# Antibody variants against a cupin domain protein

The target was the (S)-ureidoglycine aminohydrolase cupin domain-containing protein from Gammaproteobacteria.

Target sequence: MAPERCLRGQPEQTLWNQFQDSTKQMLSGIWECTEGKWNADYSSKNEFCHILAGKVVLTDEAGGASTFSVGDSFVIPAGFVGTWEVLEPVRKLYVIVTPN

Starting antibody Fv, with heavy (H:) and light (L:) chains each numbered sequentially: VH: QVQLVESGGGVVRPGRSLRLSCAASGFTFSNYPMNWVRQAPGKGLEWVAYILHLLDIIYYRDSVKGRFTISRDDSKNTLYLQMNSLRTEDTAVYYCARDGDDDDDDYVFLNSLAVWGLGTTVTVSS VL: DIVMTQSPLSLSVTPGEPASISCRSSQSVVNSNGYNYLDWYLQKPGHSPQLLIYLASNRASGVPDRFSGSGSGTEYTLKISRVEAEDVGVYYCMQNLQPPYTFGQGTKLEIK

Modelled complex:
Amino acid sequence: MAPERCLRGQPEQTLWNQFQDSTKQMLSGIWECTEGKWNADYSSKNEFCHILAGKVVLTDEAGGASTFSVGDSFVIPAGFVGTWEVLEPVRKLYVIVTPN
Amino acid sequence: QVQLVESGGGVVRPGRSLRLSCAASGFTFSNYPMNWVRQAPGKGLEWVAYILHLLDIIYYRDSVKGRFTISRDDSKNTLYLQMNSLRTEDTAVYYCARDGDDDDDDYVFLNSLAVWGLGTTVTVSS
Amino acid sequence: DIVMTQSPLSLSVTPGEPASISCRSSQSVVNSNGYNYLDWYLQKPGHSPQLLIYLASNRASGVPDRFSGSGSGTEYTLKISRVEAEDVGVYYCMQNLQPPYTFGQGTKLEIK
């Protein structure tokens, strides 16, 4: 990620995209990340997440925080602005769809 | 058709900066991760940096971290490499390269460098 | 970092004869989905590199079927069944399992 987005630590991401549809609007695969915290902006995408390992916190601009761990599924809708925090090294299954 | 054209290379002294550009045409630029790869005179290929803007993923080789910045402007179909604090070891032809082929079946997204530019030469010498 | 080691580094081949290039990685380049994250590239003299083979064994668009790739884990091979004059250049393997993405040293193929 761009260094200016990092708020804490040096989170290191690894992505293995396993599917992209013919329109290039939908991506799916596996993502891993080490401990850290960063600013996130979902202005141009929706994301489904299923946590396979680790623990994360998503916090919106109003300070509302949600914690997710192994077995949890959630959607980050387009327009979300806030933070991702990785508390324990995380692995997730993702599906990302760009609107329109 | 699909084309990548680098520019911004030149001859500079150590410690100076250069900004490389890569103009893309013939495809929907925002859909593809992009890379910089370099080749020193008479040497092999060396990957430099990767950007997937949609997921805010950026990677660098260790020897350029903190000195080089990869970026892109999807509205201008342009990839950039800002190179600061240049060293003689950075002397190379720099290629931009696109991840993926236009006719792939959408099952795998690999960083397989299917489209390459012609390269731009950077020479760092005293 | 995953180190990619090619063998041989130089190869001189009579036209029409087969050629074989090996690439060994310092650790497995296979992930949990079973894919072999190993590409082959050719750089012809005076040209940009071009993708030949991806996922160890799939030919890129427009690549002649005399090129084939095989291997798994840490050992991979590029074969050219009948070398032609246009095949002259430097061949590179690259792992794209994880950053930093790394190339082998290259194998220069020449015609006798």

All structures and binding outcomes here were computed predictions, and none was measured in the lab.

## Variant 1

Phenylalanine in place of H:Tyr59, together with tyrosine in place of H:Phe109, improved predicted binding. In CDR-H2, H:Tyr59 had touched target Gln13 and hydrogen-bonded to its backbone. Phenylalanine, lacking the hydroxyl, gave up that bond but lay along Gln13, Thr14 and Leu15. In CDR-H3, H:Tyr109 kept the contacts with target Asn17 and Gln20, added Gln18, Phe19 and Leu27, and formed a backbone hydrogen bond with Gln18.

Elsewhere, H:Tyr50 and H:Asp101 gained hydrogen bonds to target Asn17 and Lys24, respectively, while L:Leu97 lost one to Trp16. This comparison could not divide the credit between the substitutions, and both entered the baseline, the best design so far.

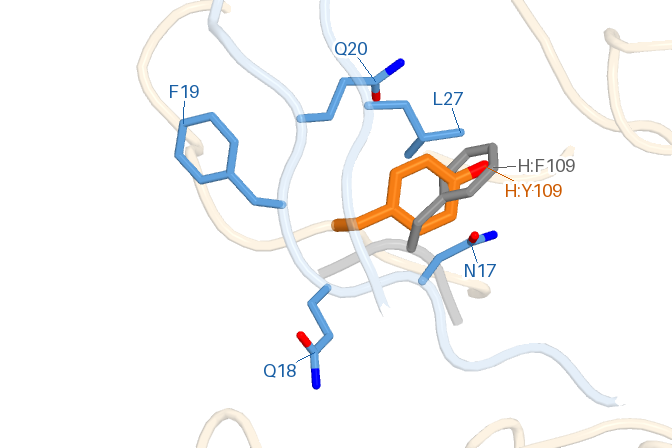
Tyrosine in place of H:Phe109, with the old side chain gray, the new one orange, and target Asn17 to Gln20 and Leu27 blue. Here and below, any dashes link polar atoms that lie close in one sampled model; the text counts only contacts that most of the models share.

## Variant 2

With tryptophan in place of H:Leu54 and leucine in place of H:Ile58, predicted binding was essentially unchanged. In CDR-H2, the larger tryptophan kept the contact with target Lys45 and also reached Ile96, while H:Leu58 exchanged a faint contact with target Met1 for packing against Ala2. The extra packing brought no net benefit, so the baseline stayed.

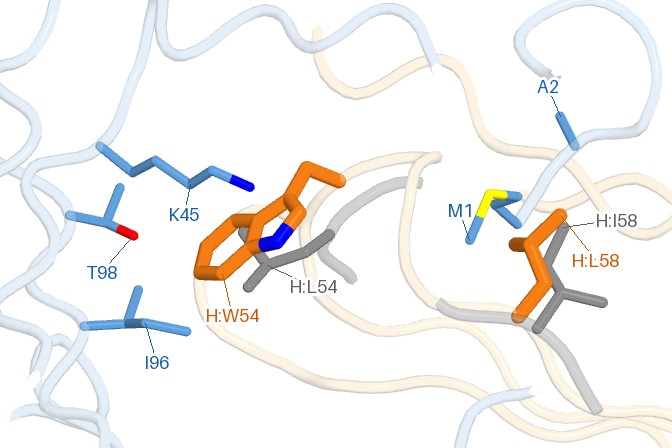
Tryptophan in place of H:Leu54 and leucine in place of H:Ile58, with target Met1, Ala2, Lys45, Ile96 and Thr98.

## Variant 3

Glycine in place of H:Asp56, with phenylalanine in place of H:Tyr109, was predicted to weaken binding greatly. The backbone of H:Asp56 had hydrogen-bonded to target Gln13, and H:Tyr109 had covered Asn17 to Gln20. The variant could not be placed reliably on the target and was dropped. Glycine may have loosened CDR-H2, although this pair alone could not establish the cause.

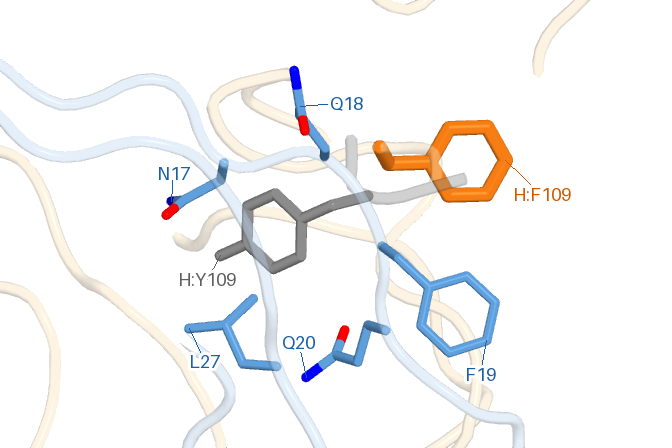
Phenylalanine in place of H:Tyr109, overlaid on the baseline pose beside target Asn17 to Gln20 and Leu27.

## Variant 4

Glutamate in place of L:Asn31 reduced predicted binding. This CDR-L1 asparagine had hydrogen-bonded to target Gln18 and the backbone of Asn17. Glutamate kept the first bond and reached Trp16, but lost the second, and neighboring L:Asn33 let go of Gln18. The longer side chain probably fitted this polar network poorly.

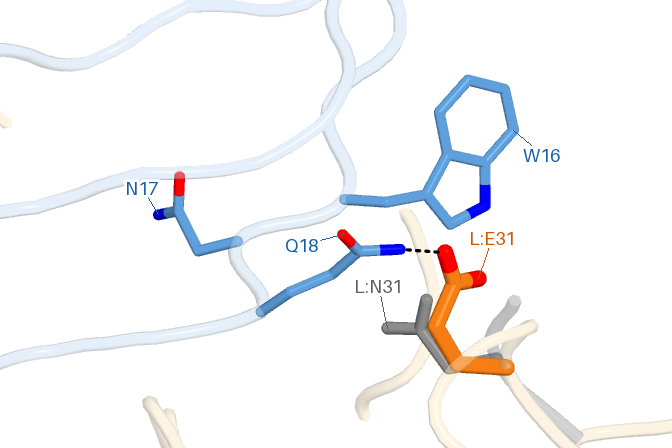
Glutamate in place of L:Asn31, near target Trp16, Asn17 and Gln18.

## Variant 5

The variant with asparagine in place of H:Ile57 was expected to be a much weaker binder. The CDR-H2 isoleucine had only grazed target Gln13 and Leu15, yet no dependable complex was predicted without it. Such light contacts did not explain the loss; the branched hydrophobic side chain may have supported the loop's shape.

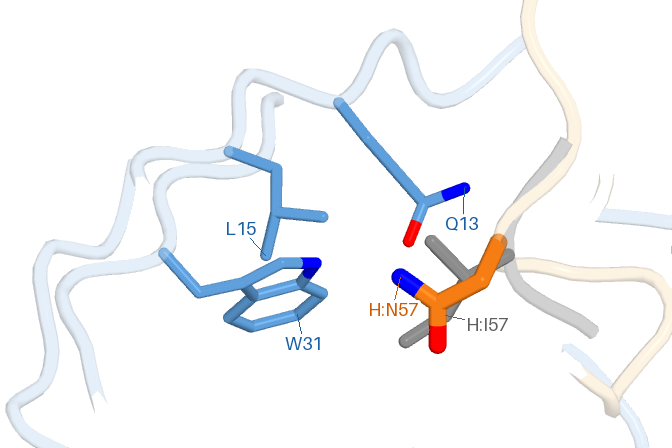
Asparagine in place of H:Ile57, overlaid on the baseline pose with target Gln13, Leu15 and Trp31.

## Variant 6

Methionine in place of H:Tyr109 and arginine in place of H:Asn111 were predicted to destabilize the complex severely. Methionine held no lasting target contact where the ring had covered Asn17 to Gln20 and Leu27. Also in CDR-H3, arginine replaced a slight touch on target Asn17 with hydrogen bonds to Gln18 and the Leu15 backbone, while L:Gln98 lost its packing against Trp16. The new bonds apparently could not repay the lost packing, though neither substitution was tested alone.

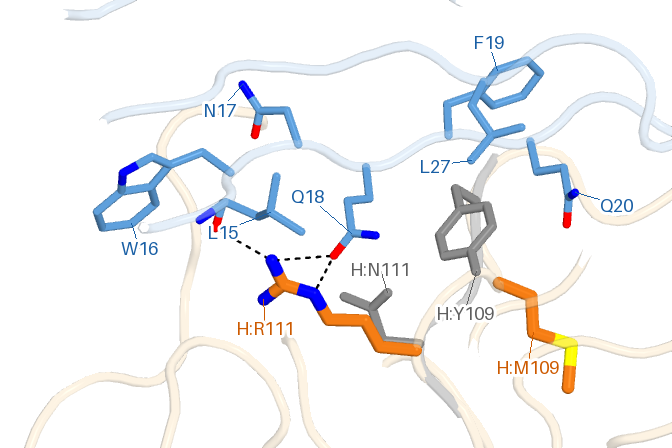
Methionine in place of H:Tyr109 and arginine in place of H:Asn111, with target Leu15 to Gln20 and Leu27.

## Variant 7

Serine in place of H:Ile57, combined with glutamine in place of H:Tyr107, sharply reduced predicted binding. In CDR-H3, H:Tyr107 had rested on target Phe19 and paired backbones with Gln20. No trustworthy pose emerged to show new contacts. A polar residue at H:57 might have been enough, as in variant 5, so the cost of losing the tyrosine remained unknown.

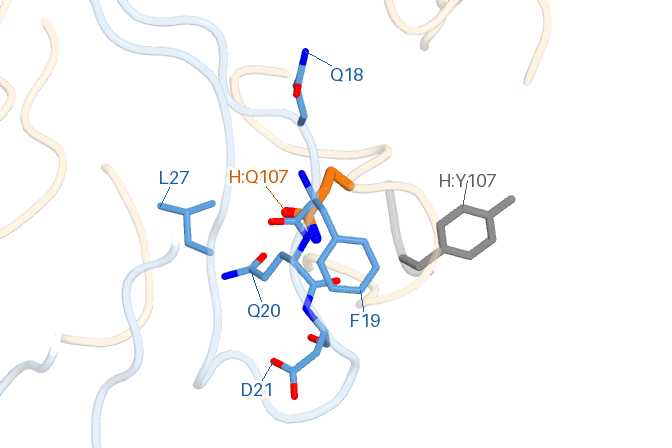
Glutamine in place of H:Tyr107, overlaid on the baseline pose with target Gln18 to Asp21 and Leu27.

## Variant 8

Phenylalanine in place of H:Tyr32 and valine in place of L:Leu97 left predicted binding about the same. In CDR-H1, phenylalanine sat more firmly against target Lys24, whereas in CDR-L3 the shorter valine traded packing on Trp16 for glancing contacts with Leu15 and Trp16. H:Tyr107 also reached target Asp21. Small gains and losses may have canceled, and the baseline was retained.

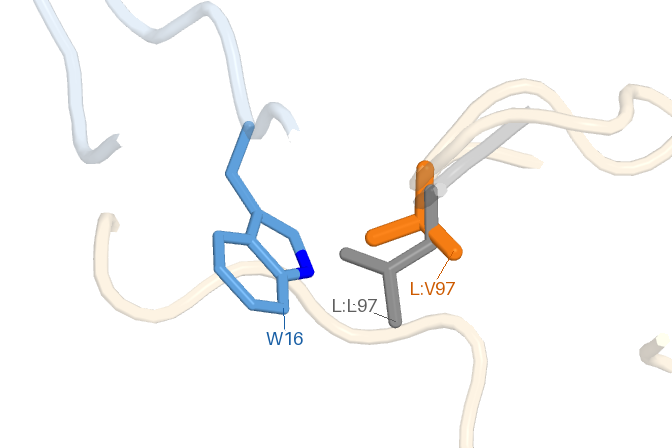
Valine in place of L:Leu97, beside target Trp16.

## Variant 9

Phenylalanine in place of H:Ile57 was predicted to weaken binding drastically. Isoleucine had brushed target Gln13 and Leu15, but the aromatic variant had no reliable placement. Taken with variant 5, this suggested that hydrophobicity was insufficient here and that size or branching also mattered.

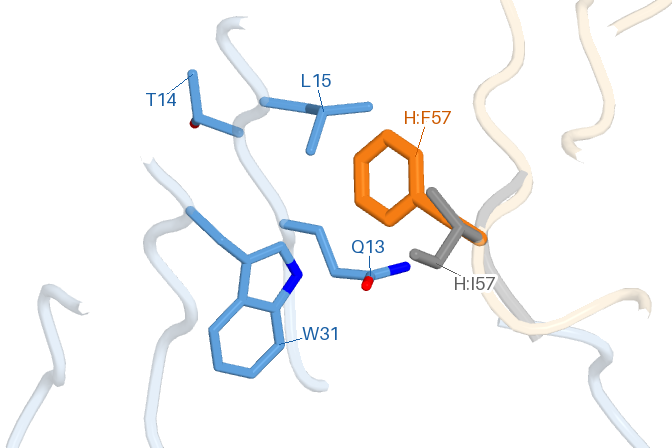
Phenylalanine in place of H:Ile57, overlaid on the baseline pose with target Gln13 to Leu15 and Trp31.

## Variant 10

Phenylalanine in place of H:Tyr109, this time alone, was predicted to strengthen binding and gave the new baseline. Both rings packed against target Asn17 to Gln20 and Leu27, with the same backbone bond to Gln18, so the contacts did not explain the gain. Burying an unpartnered hydroxyl may have carried a cost.

The result pointed to glycine as the likely problem in variant 3. It also restored the starting residue at H:109, leaving H:Phe59 as the only substitution carried forward.

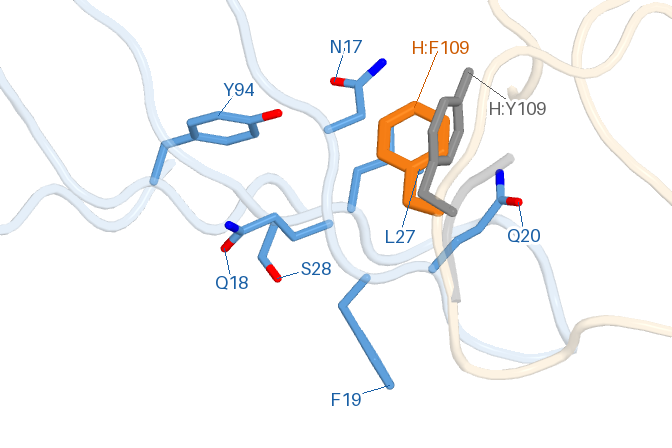
Phenylalanine in place of H:Tyr109, with target Asn17 to Gln20, Leu27, Ser28 and Tyr94.

## Variant 11

With lysine in place of L:Tyr37, predicted binding was greatly reduced. The CDR-L1 tyrosine had hydrogen-bonded to the backbone of target Asn17, and the variant yielded no credible binding geometry. A flexible, charged side chain was probably a poor substitute for a hydroxyl positioned by a rigid ring.

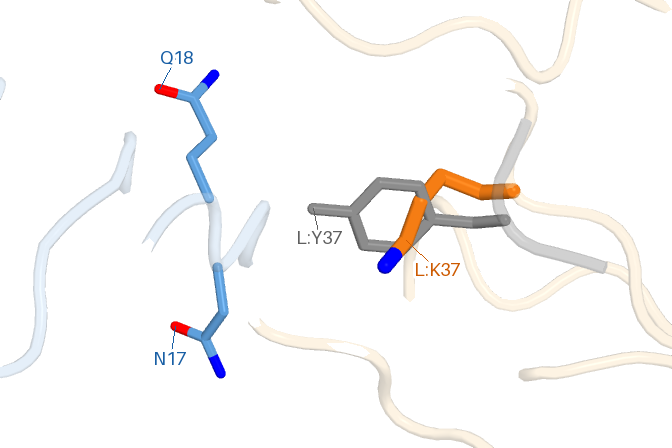
Lysine in place of L:Tyr37, overlaid on the baseline pose with target Asn17 and Gln18.

## Variant 12

Phenylalanine in place of H:Leu52 was predicted to destabilize the complex strongly. The CDR-H2 leucine had just reached target Leu27; phenylalanine pressed against both Leu15 and Leu27, and its loop neighbors gained contacts with Met1, Lys45 and Ile96. However, the bonds from H:Tyr50 to target Asn17 and from H:Asp101 to Lys24 disappeared, as did the packing of H:Phe109 on Phe19. The added bulk seemed to favor CDR-H2 contacts at the expense of CDR-H3.

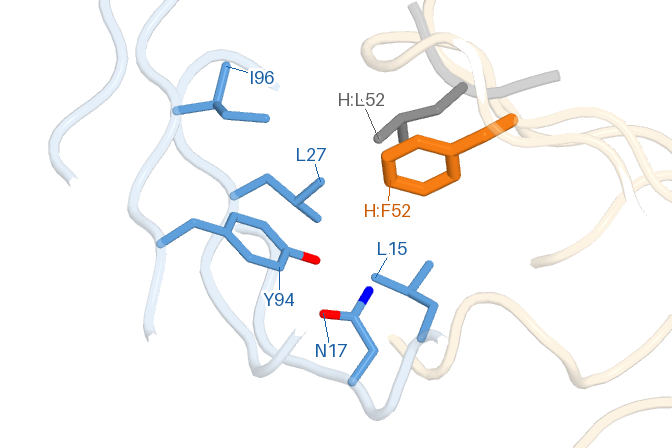
Phenylalanine in place of H:Leu52, with target Leu15, Asn17, Leu27, Tyr94 and Ile96.

## Variant 13

Glutamine in place of L:Asn31 was expected to give a weaker binder. It preserved the hydrogen bonds to target Asn17 and Gln18 and added packing on Trp16. Yet H:Phe109 lost its hold on Asn17 and Gln18, while H:Leu110 came against Asn17 and Phe19. Since neutral glutamine, like glutamate, disturbed nearby contacts, length was a likelier shared cause than charge.

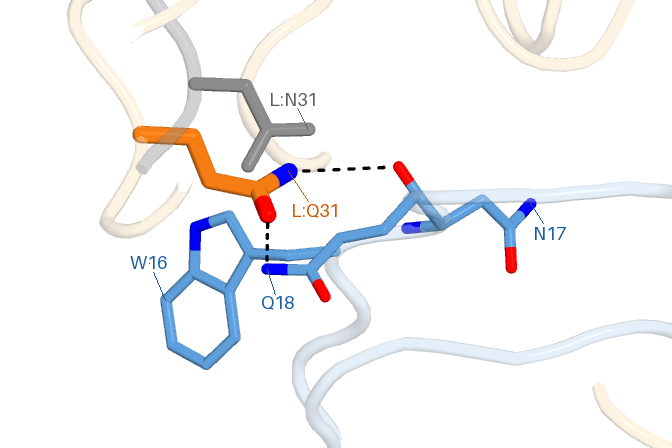
Glutamine in place of L:Asn31, near target Trp16, Asn17 and Gln18.

## Variant 14

Asparagine in place of H:Asp102, alongside glutamine in place of L:Asn31, reduced predicted binding. In CDR-H3, the aspartate's marginal contact with target Lys24 vanished, along with the bond from H:Asp101 to that lysine. L:Gln31 kept the bonds to target Asn17 and Gln18, but L:Asn33 disengaged from Gln18. The outcome resembled that of glutamine alone, leaving no clear effect attributable to H:Asn102.

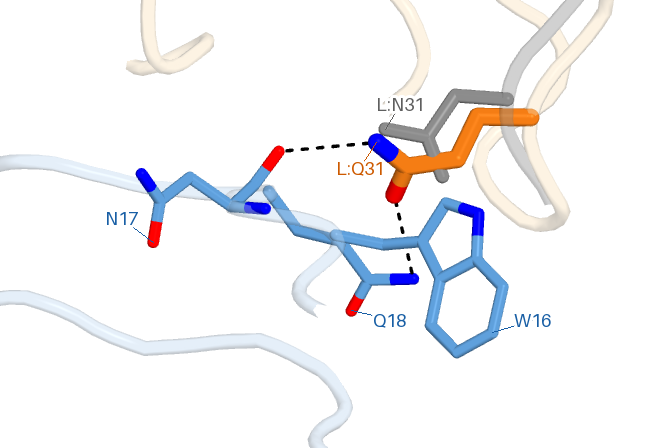
Target Trp16, Asn17 and Gln18 beside glutamine in place of L:Asn31.

## Variant 15

Tyrosine in place of H:Ile57 and tryptophan in place of H:Phe109 were predicted to weaken binding severely. Tyrosine reached much farther than isoleucine, touching target Leu15, Trp31 and Ile96 and hydrogen-bonding to Glu47 and Lys92. Tryptophan retained phenylalanine's contacts, although L:Asn33 lost target Gln18. The largely richer contacts did not account for the drop. Earlier variants cast suspicion on H:57, without clearing the tryptophan.

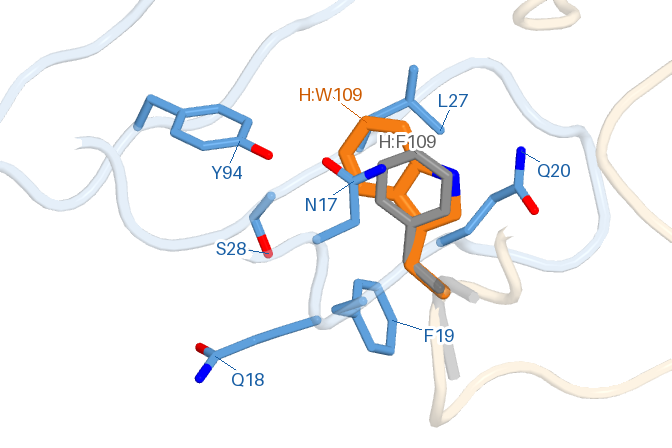
Tryptophan in place of H:Phe109, with target Asn17 to Gln20, Leu27, Ser28 and Tyr94.

## Variant 16

With phenylalanine in place of H:Leu52 and glutamine in place of L:Asn31, the antibody was expected to be a far weaker binder. The ring spread over target Leu15, Asn17, Leu27 and Ile96, while glutamine touched only Trp16 and made neither of asparagine's hydrogen bonds. H:Tyr107 and H:Phe109 both left target Phe19, and the latter lost its backbone bond to Gln18. Each substitution had been unfavorable alone, and pairing them brought no rescue.

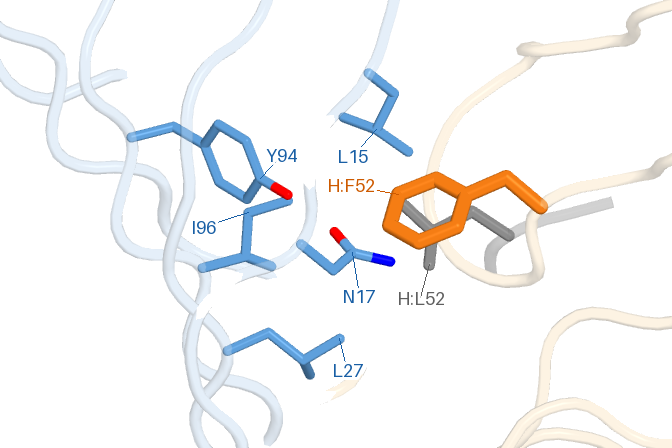
Phenylalanine in place of H:Leu52, among target Leu15, Asn17, Leu27, Tyr94 and Ile96.

## Variant 17

Phenylalanine in place of H:Leu52, paired with asparagine in place of H:Asp102, greatly reduced predicted binding. As in variant 12, the ring met target Leu15 and Leu27 while bonds to Asn17 and Lys24 and packing on Phe19 were lost elsewhere. H:Asn102 made no persistent target contact. The repeated pattern suggested that phenylalanine was the main cause.

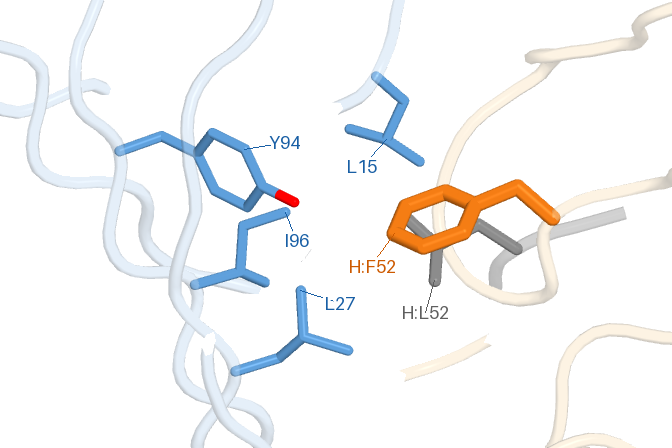
Phenylalanine in place of H:Leu52, beside target Leu15, Leu27, Tyr94 and Ile96.

## Variant 18

Glutamine in place of L:Asn31 and proline in place of L:Gln98 were predicted to destabilize the complex. In CDR-L3, proline still lay against target Trp16 but lacked the former hydrogen bond to it. L:Gln31 bonded to target Gln18 but not Asn17, and H:Phe109 withdrew from both as H:Leu110 moved in. This echoed variant 13, so proline's own contribution was uncertain.

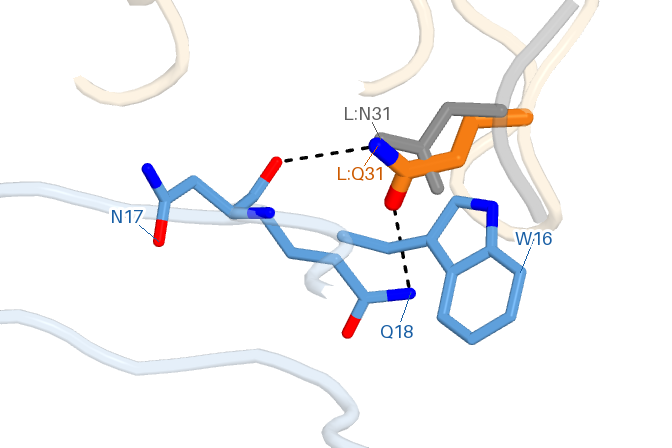
Glutamine in place of L:Asn31, with target Trp16, Asn17 and Gln18.

## What the predictions favored

Variant 10 ranked highest in the series and had this sequence: VH: QVQLVESGGGVVRPGRSLRLSCAASGFTFSNYPMNWVRQAPGKGLEWVAYILHLLDIIFYRDSVKGRFTISRDDSKNTLYLQMNSLRTEDTAVYYCARDGDDDDDDYVFLNSLAVWGLGTTVTVSS VL: DIVMTQSPLSLSVTPGEPASISCRSSQSVVNSNGYNYLDWYLQKPGHSPQLLIYLASNRASGVPDRFSGSGSGTEYTLKISRVEAEDVGVYYCMQNLQPPYTFGQGTKLEIK

Its predicted binding was greatly improved over the start, with moderate confidence in the modeled interface. The sole difference was phenylalanine in place of H:Tyr59, which isolated that substitution as the source of the gain.

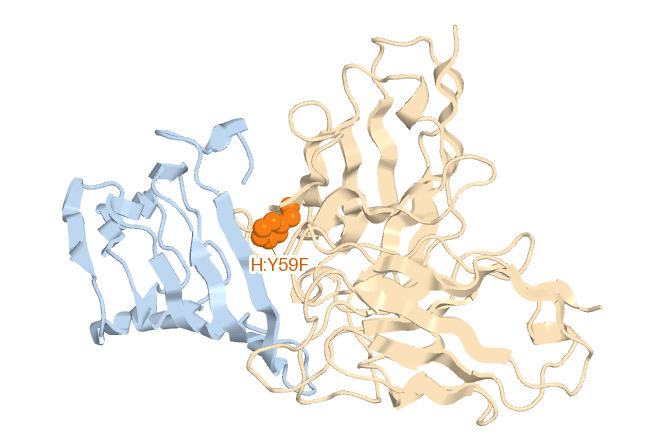
The whole final complex, with the target pale blue, the binder pale orange and phenylalanine in place of H:Tyr59 as orange spheres.

The predictions favored a binder that covered the target strand from Gln13 to Gln20 with aromatic rings. H:Phe59 lay over Gln13 to Leu15, and H:Phe109 over Asn17 to Gln20 and Leu27; phenylalanine was preferred to tyrosine at both positions. H:Tyr107 rested on target Phe19, and backbone bonds tied CDR-H3 to Gln18 and Gln20.

Around these rings, the favored design had well-placed polar groups. H:Tyr50, H:Asn111, L:Asn31 and L:Tyr37 bonded to target Asn17, L:Asn31 to L:Asn33 held Gln18, and L:Gln98 bonded to Trp16. Aliphatic side chains were preferred at H:Leu52 and H:Ile57, despite their slight target contact. The paired substitutions at H:54 and H:58, and at H:32 and L:97, were tolerated without benefit.

The predictions argued against a ring at H:52, a polar or aromatic residue at H:57, a longer side chain at L:31, lysine at L:37, and probably glycine at H:56 or loss of the ring at H:109. They favored preserving the fit along the target strand over adding contacts around it.